# Editing a nanobody against an AraC-type DNA-binding protein

The target is an AraC-type DNA-binding protein from Bacillota, possibly a single domain of it: MNEYTYRQLAIARDILLSNLENSPSLLELSRAISINDCTLKKGFKALYGNTVYGFIREQRLEKAYKLLVVNNCSVTQSAHAVGYNNLSHFARSFREKFGVSPGTLVSH

The starting nanobody, numbered sequentially like the target, is: DVQLVESGGGSVQAGGSLRLSCAASGKTSSLRVMGWFRQAPGKEREGVAAGLTGFNVSYYADSVKGRFTVSLDNAENTVYLQMNSLKPEDTALYYCAAGNVLSRPFLEPEGYDYWGQGTQVTVSS

Folding the sequences together gives this model.
């Protein structure tokens, strides 16, 4: 991977981490960092070990975990804050990653 | 070409706040990053904060983290710097800068193509 591609992928990662609620499309991202879609997909997976969409999913669920545990947010608040509009989809994805439903982490 | 005009500078007491504005005009659709730099008398120009156009991404110098917030209004082609909890060491001439290409590090002047004339910020003890 050349140095330019490495630097631009690092900017892509910064953009994704700061925009989890309303993530940009691959096209928007490739245009912003001035590399084509193919290079973005291949390079991102090679550098970060996940597809762009897989990375977004992982980061959304990690942030939701912190919102539930550290910030005492409700399940609904946590799901919406990380870009899930469907609570059932959020709960299923969360359970797939963490082994427990998000409701079990909400304090009474 | 792009022209940058800063405003909002002035004098405040320590602990006070100021909000700087920088309006960009001209061929602004090509801009990818906007930032704030400052230069105190006898010192080198240093990066303060930067934001990427079209995205919610910001970078800050360690000396201002938690006190300063950069924000961009893409519809107005304007970048703002909200400066809170101001200290005498924040006294400087503050420059707005803009660049056509995203190039790390964003707090280094070499990555910016256009510069404003600067606005003075003075913080008294």
């Amino acid at each position: 991977m050349n140095e330019y591609t490495y630097r631009q992928l690092a900017i892509a990662r910064d953009i994704l981490l700061s925009n989890l609620e309303n993530s940009p499309s691959l096209l928007e991202l490739s245009r912003a960092i001035s590399i084509n879609d193919c290079t973005l997909k291949k390079g991102f997976k090679a550098l970060y070990g996940n597809t762009v969409y897989g990375f977004i999913r992982e980061q959304r669920l990690e942030k939701a975990y912190k919102l539930l545990v550290v910030n005492n947010c409700s399940v609904t608040q946590s799901a919406h804050a990380v870009g899930y509009n469907n609570l059932s989809h959020f709960a299923r994805s969360f359970r797939e990653k963490f082994g427990v439903s998000p409701g079990t982490l909400v304090s009474h | 070409d792009v022209q940058l005009v800063e405003s909002g500078g002035g004098s405040v007491q320590a602990g006070g706040s100021l909000r700087l504005s920088c309006a960009a005009s001209g061929k602004t659709s090509s801009l990818r990053v906007m930032g704030w730099f400052r230069q105190a008398p006898g010192k080198e120009r240093e990066g303060v904060a930067a934001g990427l156009t079209g995205f919610n991404v910001s970078y800050y110098a360690d000396s201002v983290k938690g006190r300063f917030t950069v924000s961009l209004d893409n519809a107005e082609n304007t970048v703002y710097l909200q400066m809170n909890s101001l200290k005498p060491e924040d006294t400087a001439l503050y420059y707005c800068a803009a660049g056509n290409v995203l190039s790390r590090p964003f707090l280094e002047p070499e990555g910016y193509d256009y510069w404003g004339q600067g606005t003075q910020v003075t913080v008294s003890s």

All structures and changes in binding described here come from computation, and none has been measured.

## F55Y, N56Y and L102Y

In the binder's CDR2, F55 rests against target I15, P24 and A32, and N56 makes a backbone hydrogen bond to target N19. In CDR3, L102 touches target I11. With all three turned to tyrosine, the variant ranks far worse than the starting design, which remains the template. No reliable pose emerges, but a hydroxyl at 55 may be unwelcome on so nonpolar a patch.

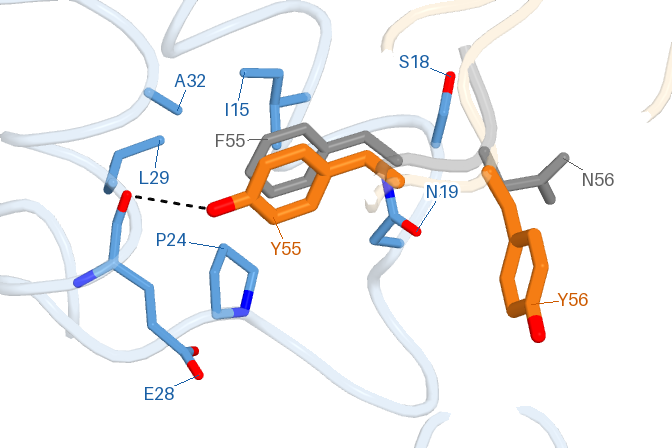
F55Y and N56Y near target I15, N19, P24 and A32, with old side chains gray, new ones orange and target residues blue. Only one of the repeated predictions is pictured each time, with dashes for its possible hydrogen bonds; only those that persist from model to model count as bonds in the text.

## N56Y, L102Y and R104Y

The same tyrosines at 56 and 102 now accompany an edit of R104, which touches target I11 and forms a salt bridge with D14. The ranking is essentially unchanged, and the template stays. Y56 only grazes target S18 and N19, Y102 reaches I11 and A32, and Y104 keeps I11 while making a backbone hydrogen bond to R7. The salt bridge thus seems replaceable, and suspicion for the previous result falls on F55Y.

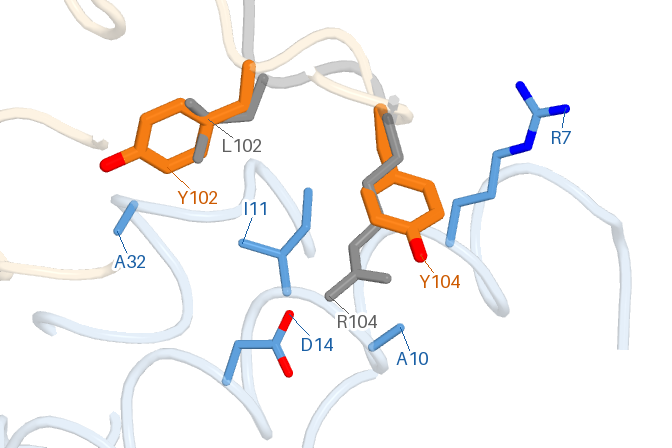
L102Y and R104Y beside target R7, I11, D14 and A32.

## F55R, Y59W and L102Y

Alongside L102Y, arginine replaces the F55 ring, and tryptophan replaces Y59, which lies against target D14 and hydrogen-bonds to it. This is predicted to destabilize the complex greatly. The binder cannot be placed with confidence; a charge on the nonpolar patch and loss of the tyrosine hydroxyl are both plausible causes.

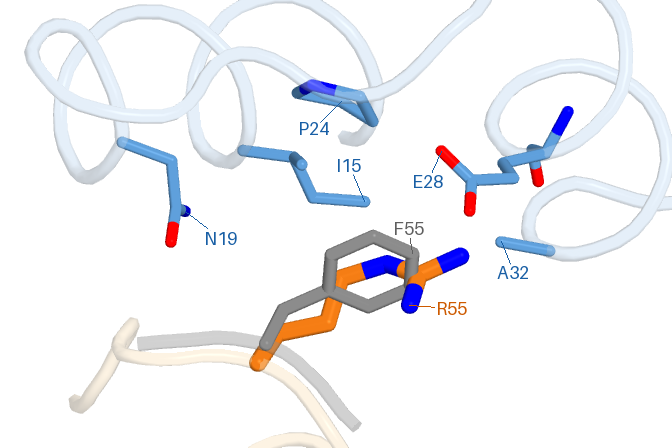
F55R laid onto the template's pose, near target I15, P24 and A32.

## L52Y, F55Q and L102H

These edits put polar groups on three hydrophobic binder positions: L52 against target I15, F55 on its patch, and L102 against target I11. The variant ranks far worse. Its pose is uncertain, perhaps because the nonpolar surface loses too many suitable partners.

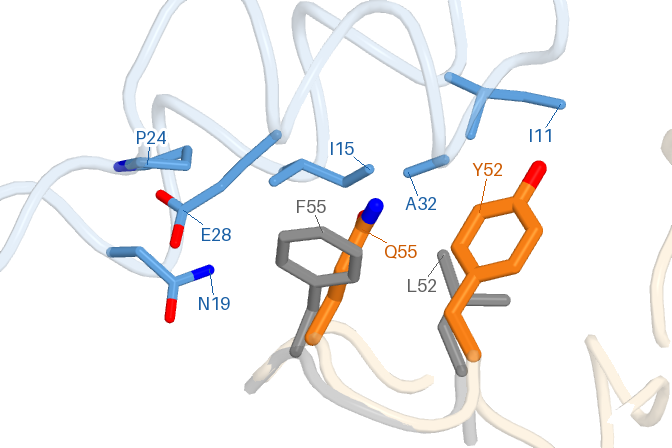
F55Q and L52Y laid onto the template's pose, near target I11, I15, P24 and A32.

## F55M, N56H and Y59R

Methionine keeps position 55 hydrophobic, while the other edits replace the binder residues bonded to target N19 and D14. The result ranks worse, again without a trustworthy pose. A flexible chain may cover the patch less well than a ring, though either companion edit could be responsible.

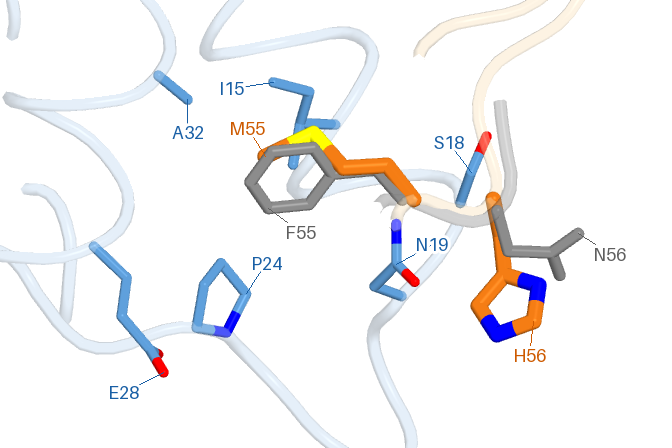
F55M and N56H laid onto the template's pose, near target I15, N19, P24 and A32.

## F55N, N56L and R104K

Here F55 becomes small and polar, N56 beside target N19 becomes hydrophobic, and R104, paired with target D14, keeps its charge as lysine. A large destabilization is predicted. With no dependable pose to inspect, I suspect the missing ring at 55.

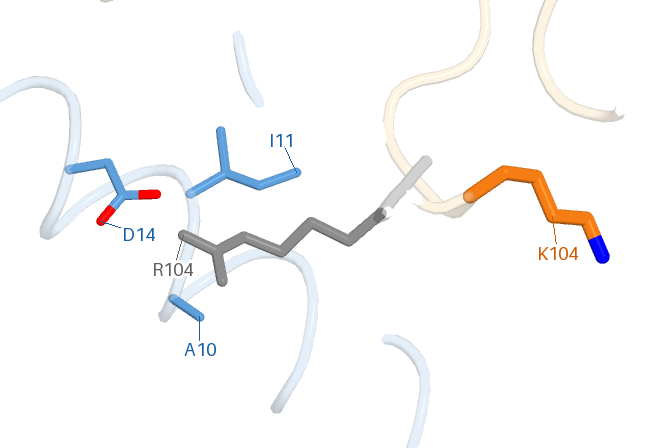
R104K laid onto the template's pose, near target A10, I11 and D14.

## F55W, S103L and R104G

The ring at 55 grows, S103, which has no lasting target contact, becomes leucine, and R104 gives up the side chain that meets target I11 and D14. This variant ranks far better and becomes the template.

W55 covers the same target I15, P24 and A32, L103 meets Y4, and G104 brushes R7 and I11. Binder L52 loses I15, and N56 trades its backbone bond to N19 for one to S18. The indole probably buries more nonpolar surface, and glycine may let CDR3 settle differently, but their contributions cannot be separated.

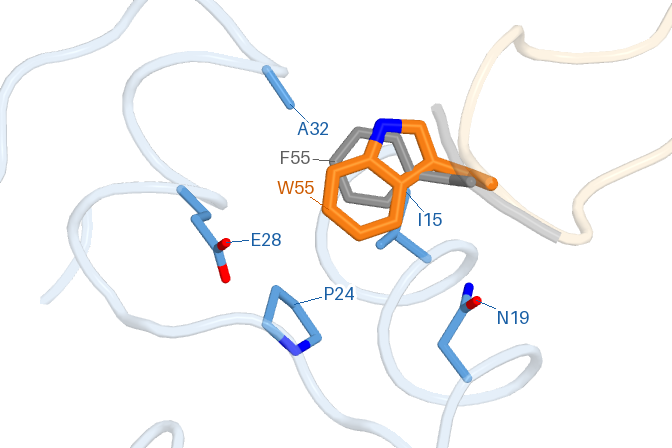
F55W beside target I15, P24 and A32.

## V57F, Y59M and G104S

Binder V57 sits against target D14 and I15, Y59 hydrogen-bonds to D14, and G104 lies lightly by R7 and I11. Editing all three ranks far worse than the new template.

The pose shifts. F57 adds target I11 and S104 leans on R7, but M59 makes no lasting contact. W55 slides from I15 and A32 toward S23 and E28, and N56 loses S18. The bulk at 57, or the lost bond to D14, may pull CDR2 out of register.

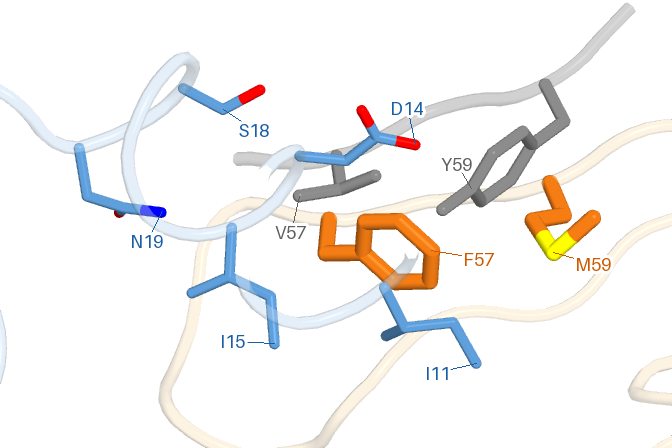
V57F and Y59M near target I11, D14 and I15.

## V101R, P105D and L107F

None of these CDR3 residues touches the target consistently. Together, the edits are predicted to stabilize the complex, and they enter the template. R101 just reaches target Y4, which L103 lets go, while D105 and F107 stay out of contact. The contacts hardly explain the gain; loop shape may matter.

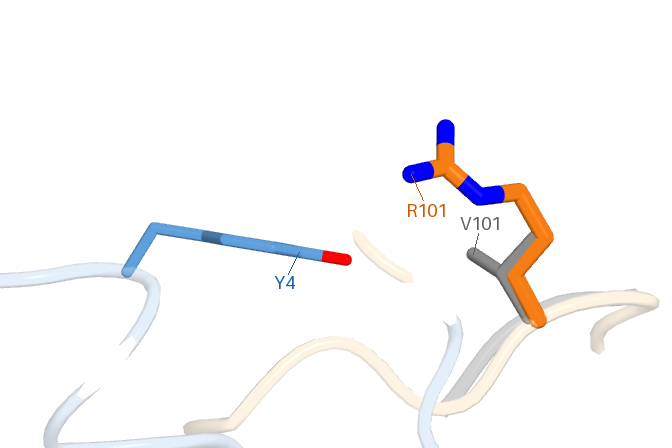
V101R beside target Y4.

## W55F, G104R and D105G

Two edits restore starting residues: one at W55 on its nonpolar patch, the other at G104, whose backbone now hydrogen-bonds to target Q8. The third replaces D105, which contacts nothing. The combination ranks far worse.

F55 touches the same target residues as W55, but the bond from 104 to Q8 disappears. R104 and G105 skim target R7, and L103 gains a backbone bond to it. The salt bridge to D14 does not return. This supports W55, G104 or both as sources of the earlier gain.

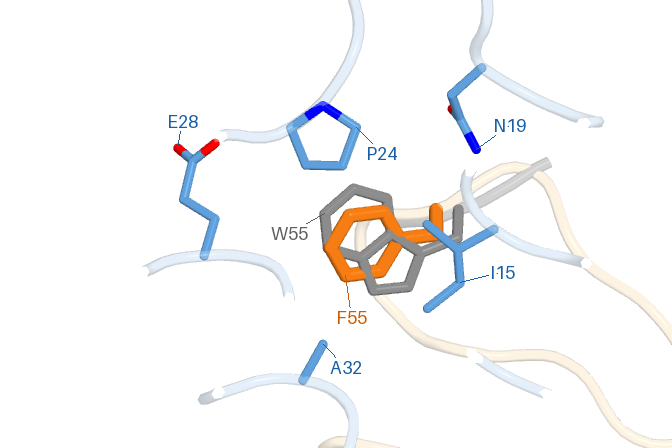
W55F beside target I15, P24 and A32.

## L52Y, Y59V and F106I

In this template L52 again touches target I15, Y59 bonds to D14, and F106 rests on I11. Replacing them is predicted to destabilize the complex severely, leaving no credible pose. Crowding at 52 or the loss of either aromatic side chain could account for it.

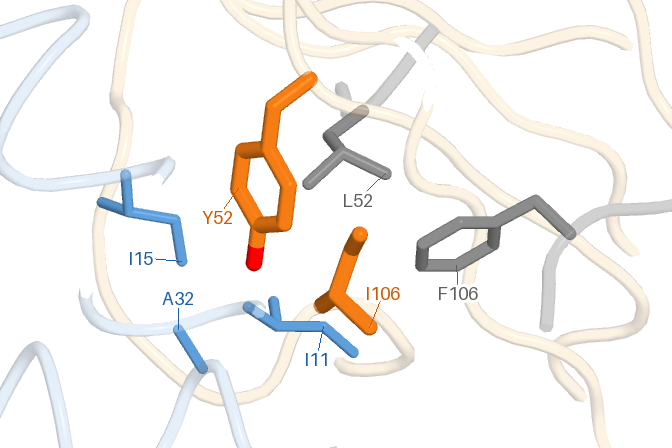
L52Y and F106I near target I11, I15 and A32.

## N56P, V57N and L102W

N56 has its backbone bond to target S18, V57 lies against D14 and I15, and L102 touches I11 while its backbone bonds to Q8. The variant ranks far worse, and its placement is unresolved. Proline may distort CDR2, asparagine is a poor partner for I15, and tryptophan may be too large at 102.

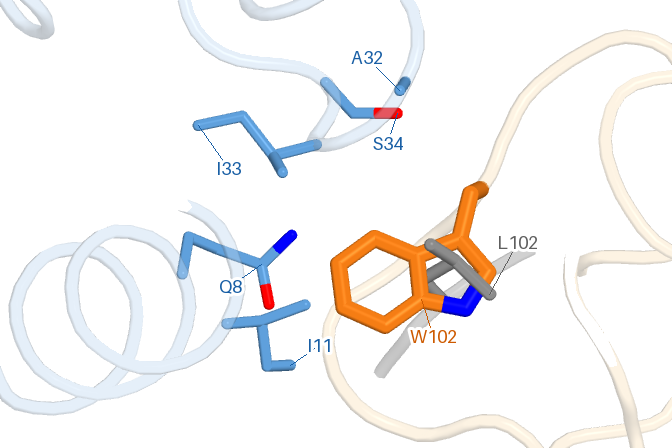
L102W near target Q8, I11 and A32.

## T53V, L102I and E108S

L102, against target Q8 and I11, becomes its isomer, while T53 and E108 have no persistent target contacts. The variant ranks better and takes over as the template. I102 keeps both interactions, and V53 and S108 add none, so the contacts leave the gain unexplained. Isoleucine's branching might steady the loop.

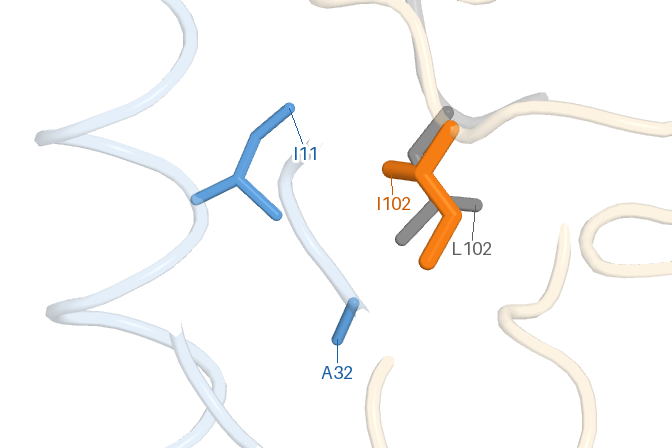
L102I beside target I11 and A32.

## V57P, R101K and G104K

V57 touches target D14 and I15, R101 now hydrogen-bonds to Y4, and G104 bonds through its backbone to Q8. Their replacement ranks far worse.

P57 exchanges target I15 for S18, K101 only brushes Y4 and S34, and K104 leans on R7 without the Q8 bond. W55 also loses A32 and gains E28. Losing the hydrogen bonds while loosening the nonpolar packing probably explains the fall.

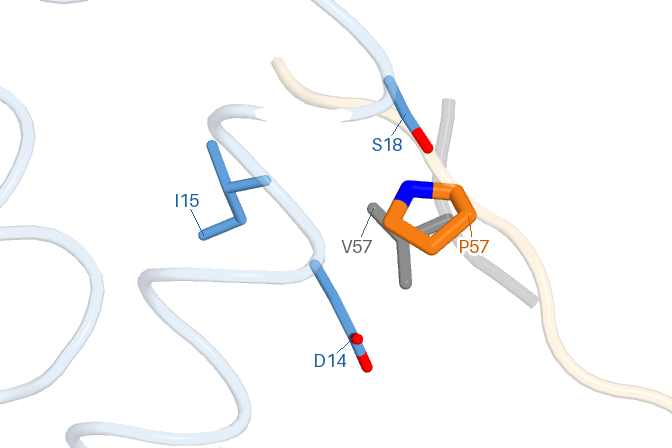
V57P near target D14, I15 and S18.

## N100L, P109V and E110S

These CDR3 positions have no stable contact with the target. The predicted stability hardly moves, so the template is kept. The new side chains also stay clear, which likely explains the indifference.

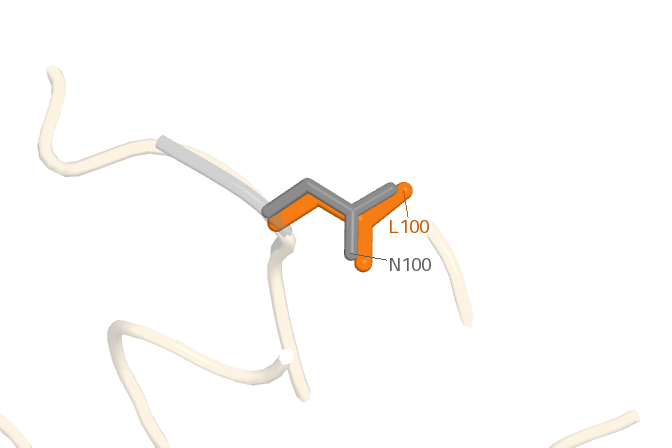
N100L, with no target residue close enough to draw.

## G54N, P109V and E110S

The same edits at 109 and 110 join one at G54, a CDR2 residue likewise out of contact. This ranks level with the template and is not adopted. None of the new residues engages the target, even though N54 adjoins W55.

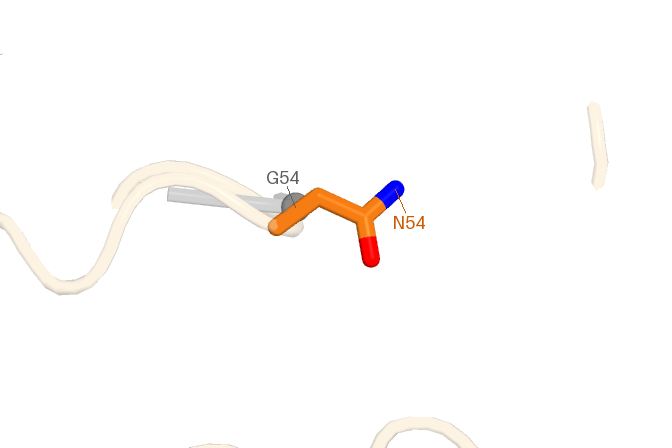
G54N, with no target residue close enough to draw.

## What the target wants from a binder

The best design carries T53V, F55W, V101R, L102I, S103L, R104G, P105D, L107F and E108S, and ranks far better than the start, with a confidently predicted interface: DVQLVESGGGSVQAGGSLRLSCAASGKTSSLRVMGWFRQAPGKEREGVAAGLVGWNVSYYADSVKGRFTVSLDNAENTVYLQMNSLKPEDTALYYCAAGNRILGDFFSPEGYDYWGQGTQVTVSS

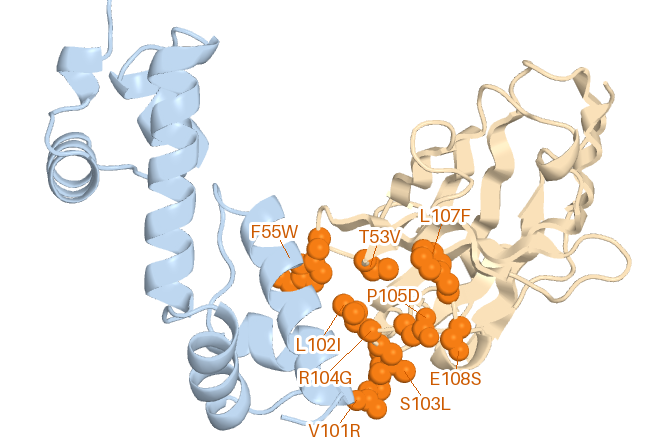
The final complex, target pale blue and binder pale orange, with side chains that differ from the start as orange spheres.

The predictions favor nonpolar cover for the target's I11 and I15. Binder position 55 does best with tryptophan, spanning target I15, P24 and A32, while L52 and V57 flank I15, and I102 and F106 cover I11. Hydrogen bonds surround this core: binder Y59 to target D14, R101 to Y4, and backbone bonds from 56 to S18 and from 102 and 104 to Q8. Glycine is favored at 104, even at the cost of the original salt bridge.

The predictions argue against polar or flexible side chains at 55, tyrosine at 52, replacing V57 or Y59, proline at 56, and restoring a side chain at 104. Positions 54, 100, 109 and 110 appear tolerant. Because the edits come in groups, each single-position preference remains an inference.